An arginine set among exposed isoleucine and valine side chains marks this site on the ATP-cone domain of NrdR, a transcriptional repressor from Roseobacter denitrificans. The surface is mostly helical, with basic residues around its rim, and the binder is an 88-residue miniprotein.

Target sequence: LVVIKSTGKREDFDRDKLERSIRISMQKRPIDPERIDQMISGIVRRLESMGETDIGSKQIGEIVMEALARIDTVAYVRFASVYKNFQAADD

Starting binder: SKKIKKVVKKILDWFEDMGENQGVPWKDVLESISAALEILGPADGGSDEDKAFLDELQKLRKKIANDKSLDDKAYGKKFIKAAKEALQ

The two are predicted to dock like this:
């Protein structure tokens, strides 16, 4: 599974990096760690089931935000605020 | 930095909207900003300047927390208002 960055760069999918970002978004939230693990596994499974070798980083972020919105609205906001807001226009 | 100000503003706006009917969970506001800085990292949001801004927000929270007459909803509204002013 290969991730295509917004710059066009191709990188191997890093499950640990995705997991870290999700866990940071859920810090101090009252969410069962088993539910977090199940969500992460479900996201990876969904990405793999798409049958494609290449997936855009934006598409991955949207899938994560969809899953977070169902579990915890605060965690969703934390992840979404960072993922959608580091666009290059102000850099 | 401009990137951090945009992220913080969106977090503050979202919590303000949520808190209109339910009360603002002020603890979650600060933790959400801290989480955003941690995810962005040094290149985008972990600079000394951005950390100093987070420190100022934490001092602001402590100042407001000393007012024991506020419930969680009023405390959150007061913190969000002051934090938006500090962004300017």
């Amino acid at each position: 599974l290969v991730v295509i960055k917004s710059t066009g760069k191709r990188e191997d999918f890093d499950r640990d990096k995705l997991e870290r970002s999700i866990r940071i978004s859920m810090q101090k939230r009252p969410i069962d760690p088993e539910r977090i693990d199940q969500m992460i596994s479900g996201i990876v499974r969904r990405l793999e089931s798409m049958g494609e070798t290449d997936i855009g980083s934006k598409q991955i972020g949207e899938i994560v935000m969809e899953a977070l919105a169902r579990i915890d609205t605060v965690a969703y906001v934390r992840f979404a605020s960072v993922y959608k807001n580091f666009q290059a226009a102000d850099d | 930095s401009k990137k951090i100000k945009k992220v913080v503003k969106k977090i503050l706006d979202w919590f303000e909207d949520m808190g209109e009917n339910q009360g603002v969970p002020w603890k979650d506001v600060l933790e959400s900003i801290s989480a955003a800085l941690e995810i962005l990292g040094p290149a985008d949001g972990g600079s000394d300047e951005d950390k100093a801004f987070l420190d100022e927000l934490q001092k602001l929270r402590k100042k407001i927390a000393n007012d024991k007459s506020l419930d969680d909803k009023a405390y959150g509204k007061k913190f969000i208002k002051a934090a938006k002013e500090a962004l300017q």

All structures here are predictions, and each change in binding is a computational judgement of them rather than a measurement.

At the start, binder helix 1 lays V7, I11, W14 and F15 along the target from T73 to N85. From helix 2, A35, E38 and I39 meet target I24, while I39 and L40 cover target V82. Binder S32 hydrogen bonds to the arginine, R78, and D28 and E31 form salt bridges with target R29 and K28. Each step is made on the best design so far, the baseline, and compared with it.

Step 1, K3F in the binder's N-terminal loop, is predicted to weaken binding. The lysine only grazes target N85, yet with phenylalanine the binder cannot be placed reliably. So faint a contact does not explain the loss.

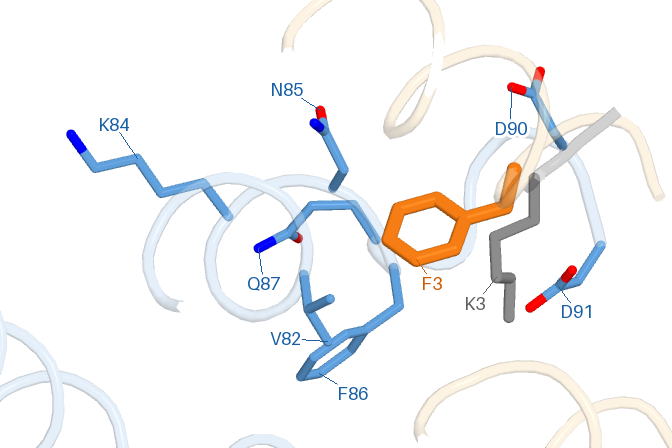
K3F near target N85, F86 and D90, with the old side chain gray, the new one orange and target residues blue. The close-ups each come from a single predicted structure, whose polar contacts are dashed; the description keeps to bonds found in a majority of the models.

Step 2 makes I11R in helix 1, and predicted binding is reduced. The isoleucine rests against target S81, whereas the arginine variant has no dependable pose. A long, charged side chain probably fits poorly on this largely nonpolar face of the helix.

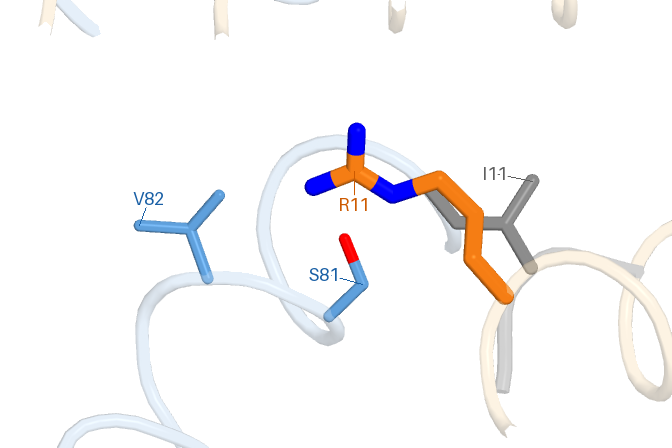
I11R beside target S81 and V82.

With I39V in helix 2, step 3, the modelled interface deteriorates. Isoleucine spans target I24 and V82, and the valine variant's placement is uncertain. Losing one carbon may loosen the packing between these two target helices.

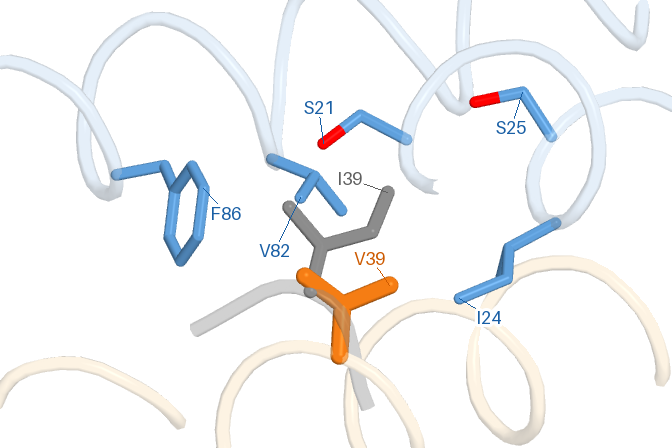
I39V among target S21, I24, S25 and V82.

Step 4, E38Q in helix 2, is predicted to strengthen binding. Glutamine keeps the contact with target I24 and adds a hydrogen bond to target Q27. The amide is about the size of the carboxylate but can donate hydrogen bonds as well as accept them, which plausibly accounts for the gain. E38Q enters the baseline.

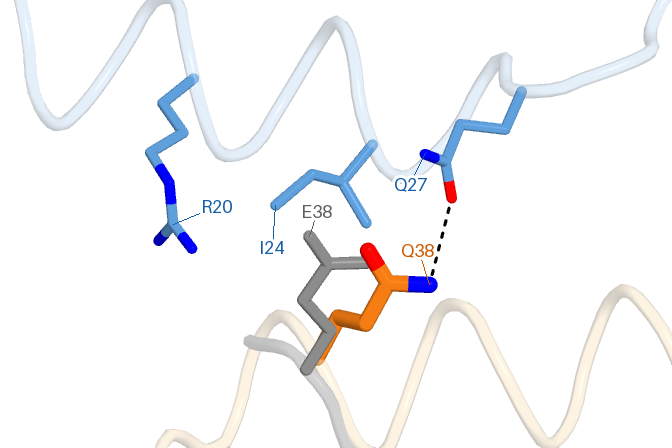
E38Q with target R20, I24 and Q27.

Step 5 combines K10H in helix 1 with D28A and A36Q in helix 2, and is predicted to be severely damaging. No convincing complex emerges. Binder K10 only skims the target, but D28A removes the salt bridge to target R29, and A36Q adds bulk close to target R78, S81 and V82. The three effects cannot be separated.

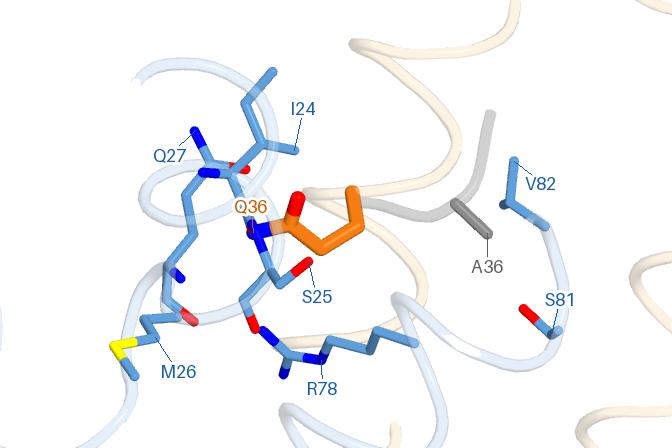
A36Q near target R78, S81 and V82.

In step 6, V7D and F15L in helix 1 with Q38S in helix 2 leave predicted binding essentially unchanged. The binder sits differently, however. Position 7 moves from target S81 and N85 to V74, position 15 leaves V74 to brush S81 and V82, and S38 holds neither I24 nor Q27 of the target. This says little about tolerance in the original pose, and the baseline stays.

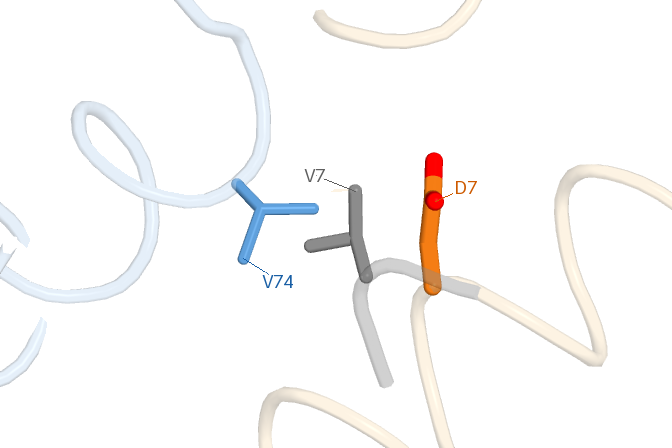
V7D beside target V74.

Step 7 puts G46I in the loop after helix 2, and the variant is predicted to bind more weakly. Neither residue makes a lasting target contact, while binder F15 loses its packing against target V74. The cost may be indirect, perhaps through a changed loop conformation.

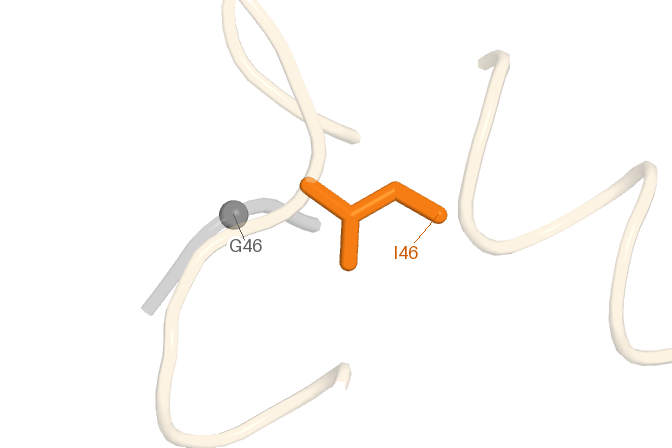
G46I in the binder loop, with no target residue near enough to be drawn.

Step 8, A43M in the same loop, is predicted to be advantageous. Alanine has no stable partner, but methionine reaches target V82 and F86, apparently extending the hydrophobic interface. The binder shifts, so that K3 meets target A89 and forms a salt bridge with D90, and V7 gains target F86. In exchange, V7 and I11 leave target S81 and W14 leaves target T73. A43M is carried forward.

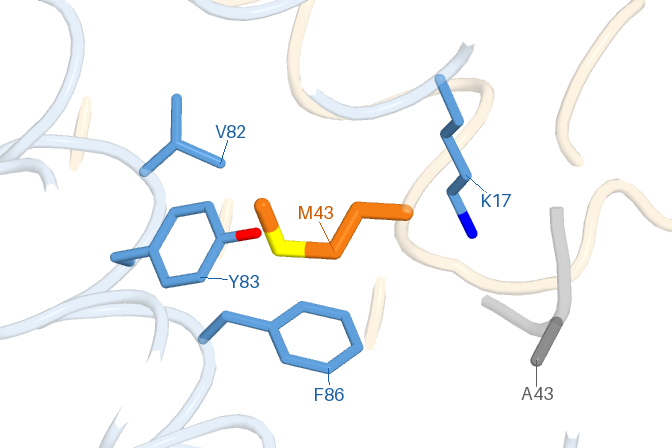
A43M with target K17, V82, Y83 and F86.

Step 9 brings A36S, Q38R and I39V into helix 2, and predicted binding is reduced. The contacts look respectable: S36 hydrogen bonds to target S81 and the R78 backbone, R38 lies against target I24 and bonds to Q27, and V39 keeps target I24 and V82 while trading S25 for S21. They offer no clear explanation, though I39V is a suspect after step 3. Extra hydrogen bonds need not make a better interface.

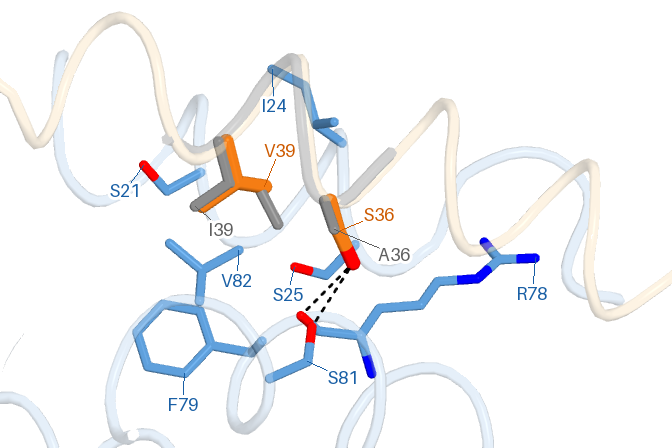
I39V and A36S facing target I24, R78, S81 and V82.

With A36M alone, step 10, the modelled interface deteriorates sharply. Alanine sits just within reach of target R78, S81 and V82, and methionine leaves the binder without a reliable placement. The alanine's light contact probably reflects a tight space that has no room for a large side chain.

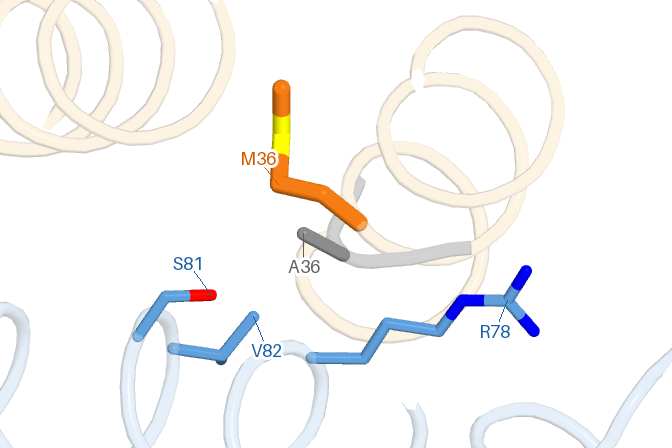
A36M opposite target R78, S81 and V82.

Step 11 pairs K6E in helix 1 with A36E and is predicted to weaken binding greatly. Binder K6 only grazes target A89, and the variant has no well-defined pose. Glutamate at 36 might seem a partner for target R78, but crowding could outweigh that attraction. K6E may also contribute.

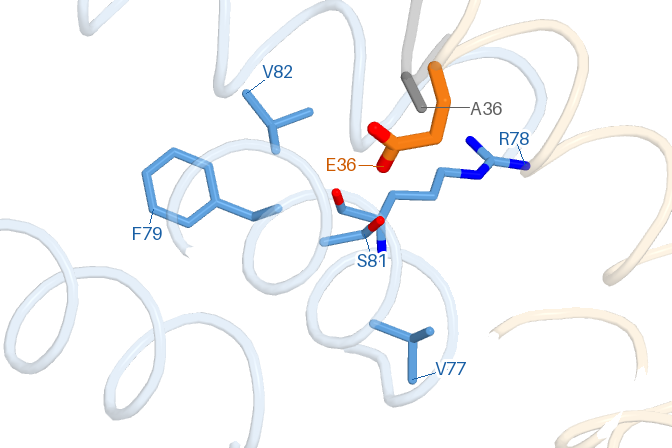
A36E near target V77, R78, S81 and V82.

In step 12, K3Q with A36D, predicted binding is much reduced. Glutamine gives up the lysine's salt bridge to target D90 and its packing against F86, and scarcely reaches A89. D36 hydrogen bonds to target S81 but presses a charge against nonpolar V82. Either substitution could be costly.

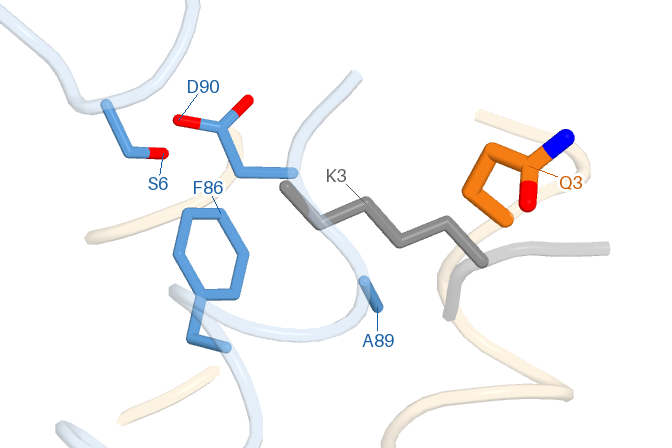
K3Q with target F86, A89 and D90.

Step 13 makes I11V, I39L and L40Y across both helices, and the design is predicted to bind more weakly. Position 11 moves from target V82 to S81, L39 trades target S25 for S21 and F79, and Y40 keeps target F86 but loses V82. Binder K3, W14 and M43 also lose target A89, N85 and F86, respectively. Shape seems to matter here as well as hydrophobicity.

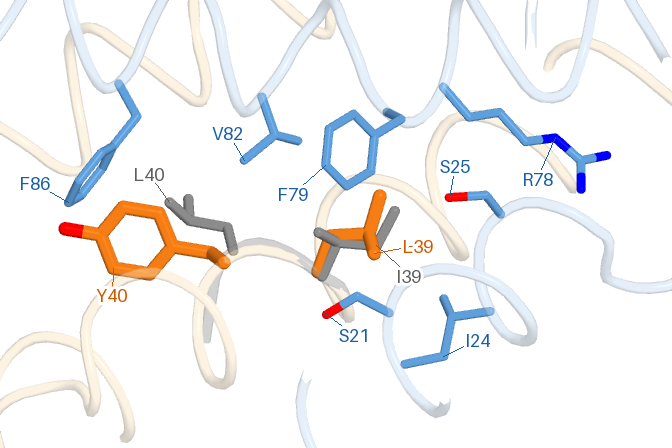
I39L and L40Y among target I24, F79, V82 and F86.

Step 14, I11Y, is predicted to be highly damaging. The baseline isoleucine lies against target V82, and with tyrosine no trustworthy arrangement appears. The ring is probably too large for this position.

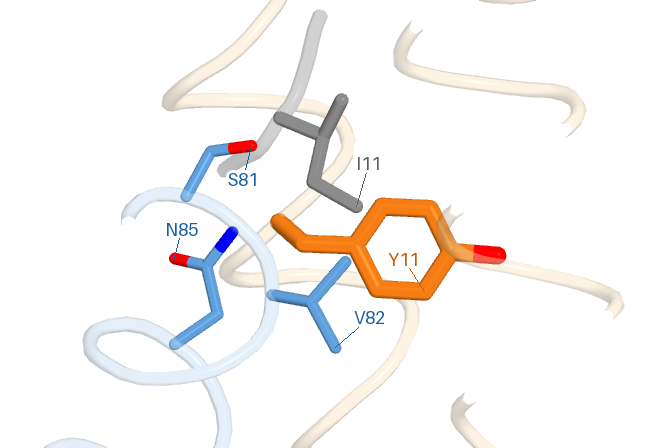
I11Y beside target S81, V82 and N85.

Step 15 tries I11L, and predicted binding is reduced. Leucine keeps target V82 and adds S81, so lost contact is not the explanation. Since arginine and tyrosine also fall short, the position may need the particular branching of isoleucine.

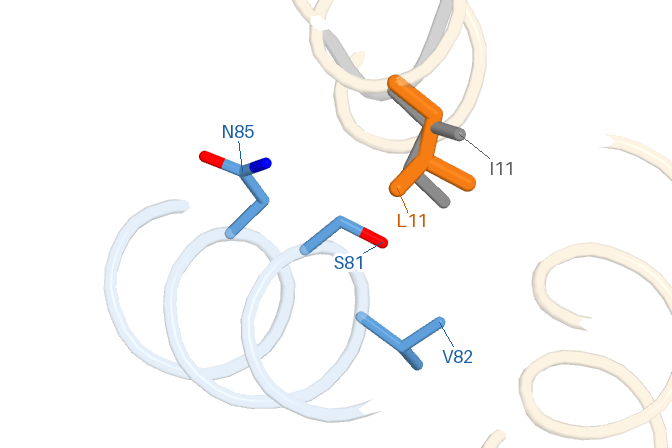
I11L with target S81, V82 and N85.

Step 16 joins P42L at the end of helix 2 with G46I, and the modelled interface improves. Proline offers a backbone hydrogen bond to target K17; leucine brings packing against target R20. I46 now reaches target F86, and binder D44 gains a salt bridge to target K5, though it also approaches the like charge of E11. G46I alone was unfavorable in step 7, so its effect may depend on M43 or L42, or P42L may supply the gain. Both substitutions are kept.

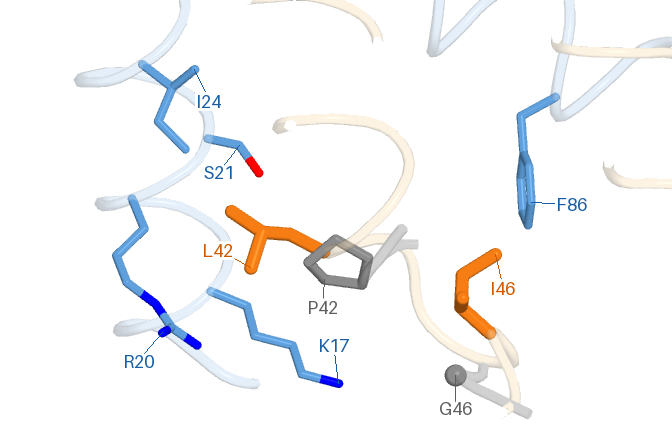
P42L and G46I with target K17, R20 and F86.

Step 17, with F15M in helix 1 and K3T and S69D in loops, is predicted to strengthen binding. Locally this is hard to explain. T3 loses the lysine's contacts, M15 only brushes target V77, R78 and S81 where phenylalanine packed against V77 and S81, and position 69 has no steady partner before or after. Elsewhere, binder I11 gains target S81, W14 gains target K84, and D28 regains its salt bridge with target R29, so the helices may settle better. All three join the baseline, with no one of them singled out.

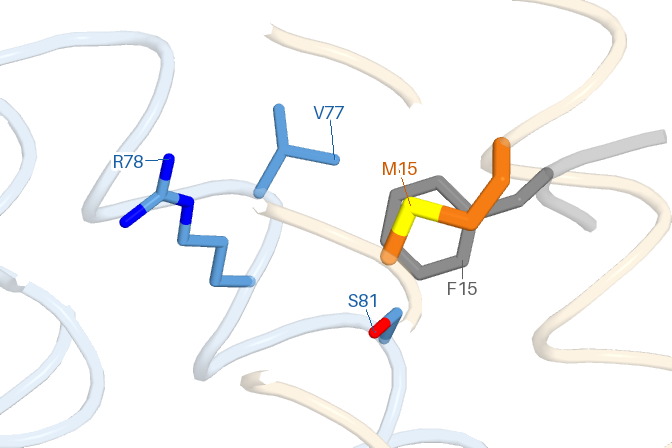
F15M near target V77, R78 and S81.

Step 18 introduces A35D and L42S in helix 2 and D44E in the following loop, and predicted binding falls steeply. The variant cannot be positioned with confidence. Aspartate puts a charge where alanine fits against target I24 and R78, serine removes the leucine lying on target R20, and glutamate lengthens a side chain paired with target K5 and K17. Any of these could be responsible.

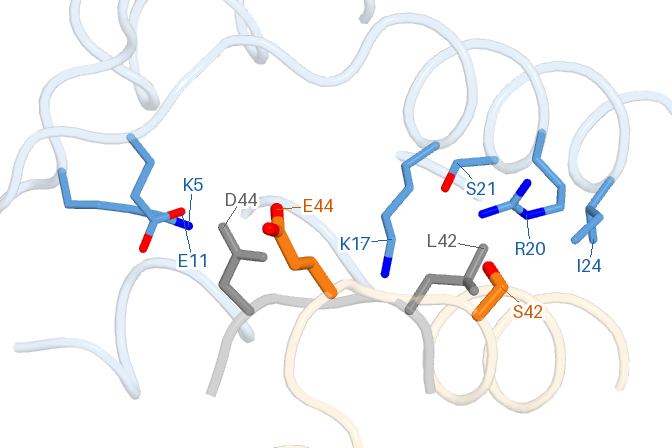
D44E and L42S with target K5, E11, K17 and R20.

The best design is the baseline from step 17, which carries K3T, F15M, E38Q, P42L, A43M, G46I and S69D. It is predicted to bind far more tightly than the start, and its interface is modelled with confidence.

Final binder: SKTIKKVVKKILDWMEDMGENQGVPWKDVLESISAALQILGLMDGISDEDKAFLDELQKLRKKIANDKDLDDKAYGKKFIKAAKEALQ

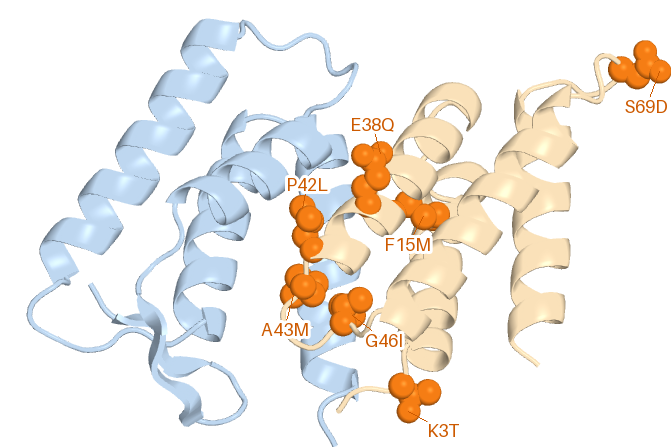
The final complex, with the target pale blue, the binder pale orange and side chains that differ from the start as orange spheres.

The predictions favor a closely fitted hydrophobic cover over target I24, V82 and F86. Binder I11, I39 and L40 form its center, with isoleucine preferred over every alternative tried at 11 and 39. A long nonpolar side chain at 43 extends it over V82 and F86, and in that setting L42 and I46 are favored as a pair. Along helix 1, V7, K10, W14 and M18 follow the target from V77 to F86.

Around that center, the favored design offers polar partners: an amide at 38 for target Q27, serine at 32 for target R78, and acids at 28, 31 and 44 for target R29, K28, and K5 with K17. Of these, only the amide is supported by a single substitution. The predictions argue against bulk or charge at 11, shortening at 39, and above all enlarging A36, where methionine alone and every combination tried are unfavorable. On weaker evidence, position 35 is also best left as alanine, which probably lets helix 2 lie close against target I24 and R78.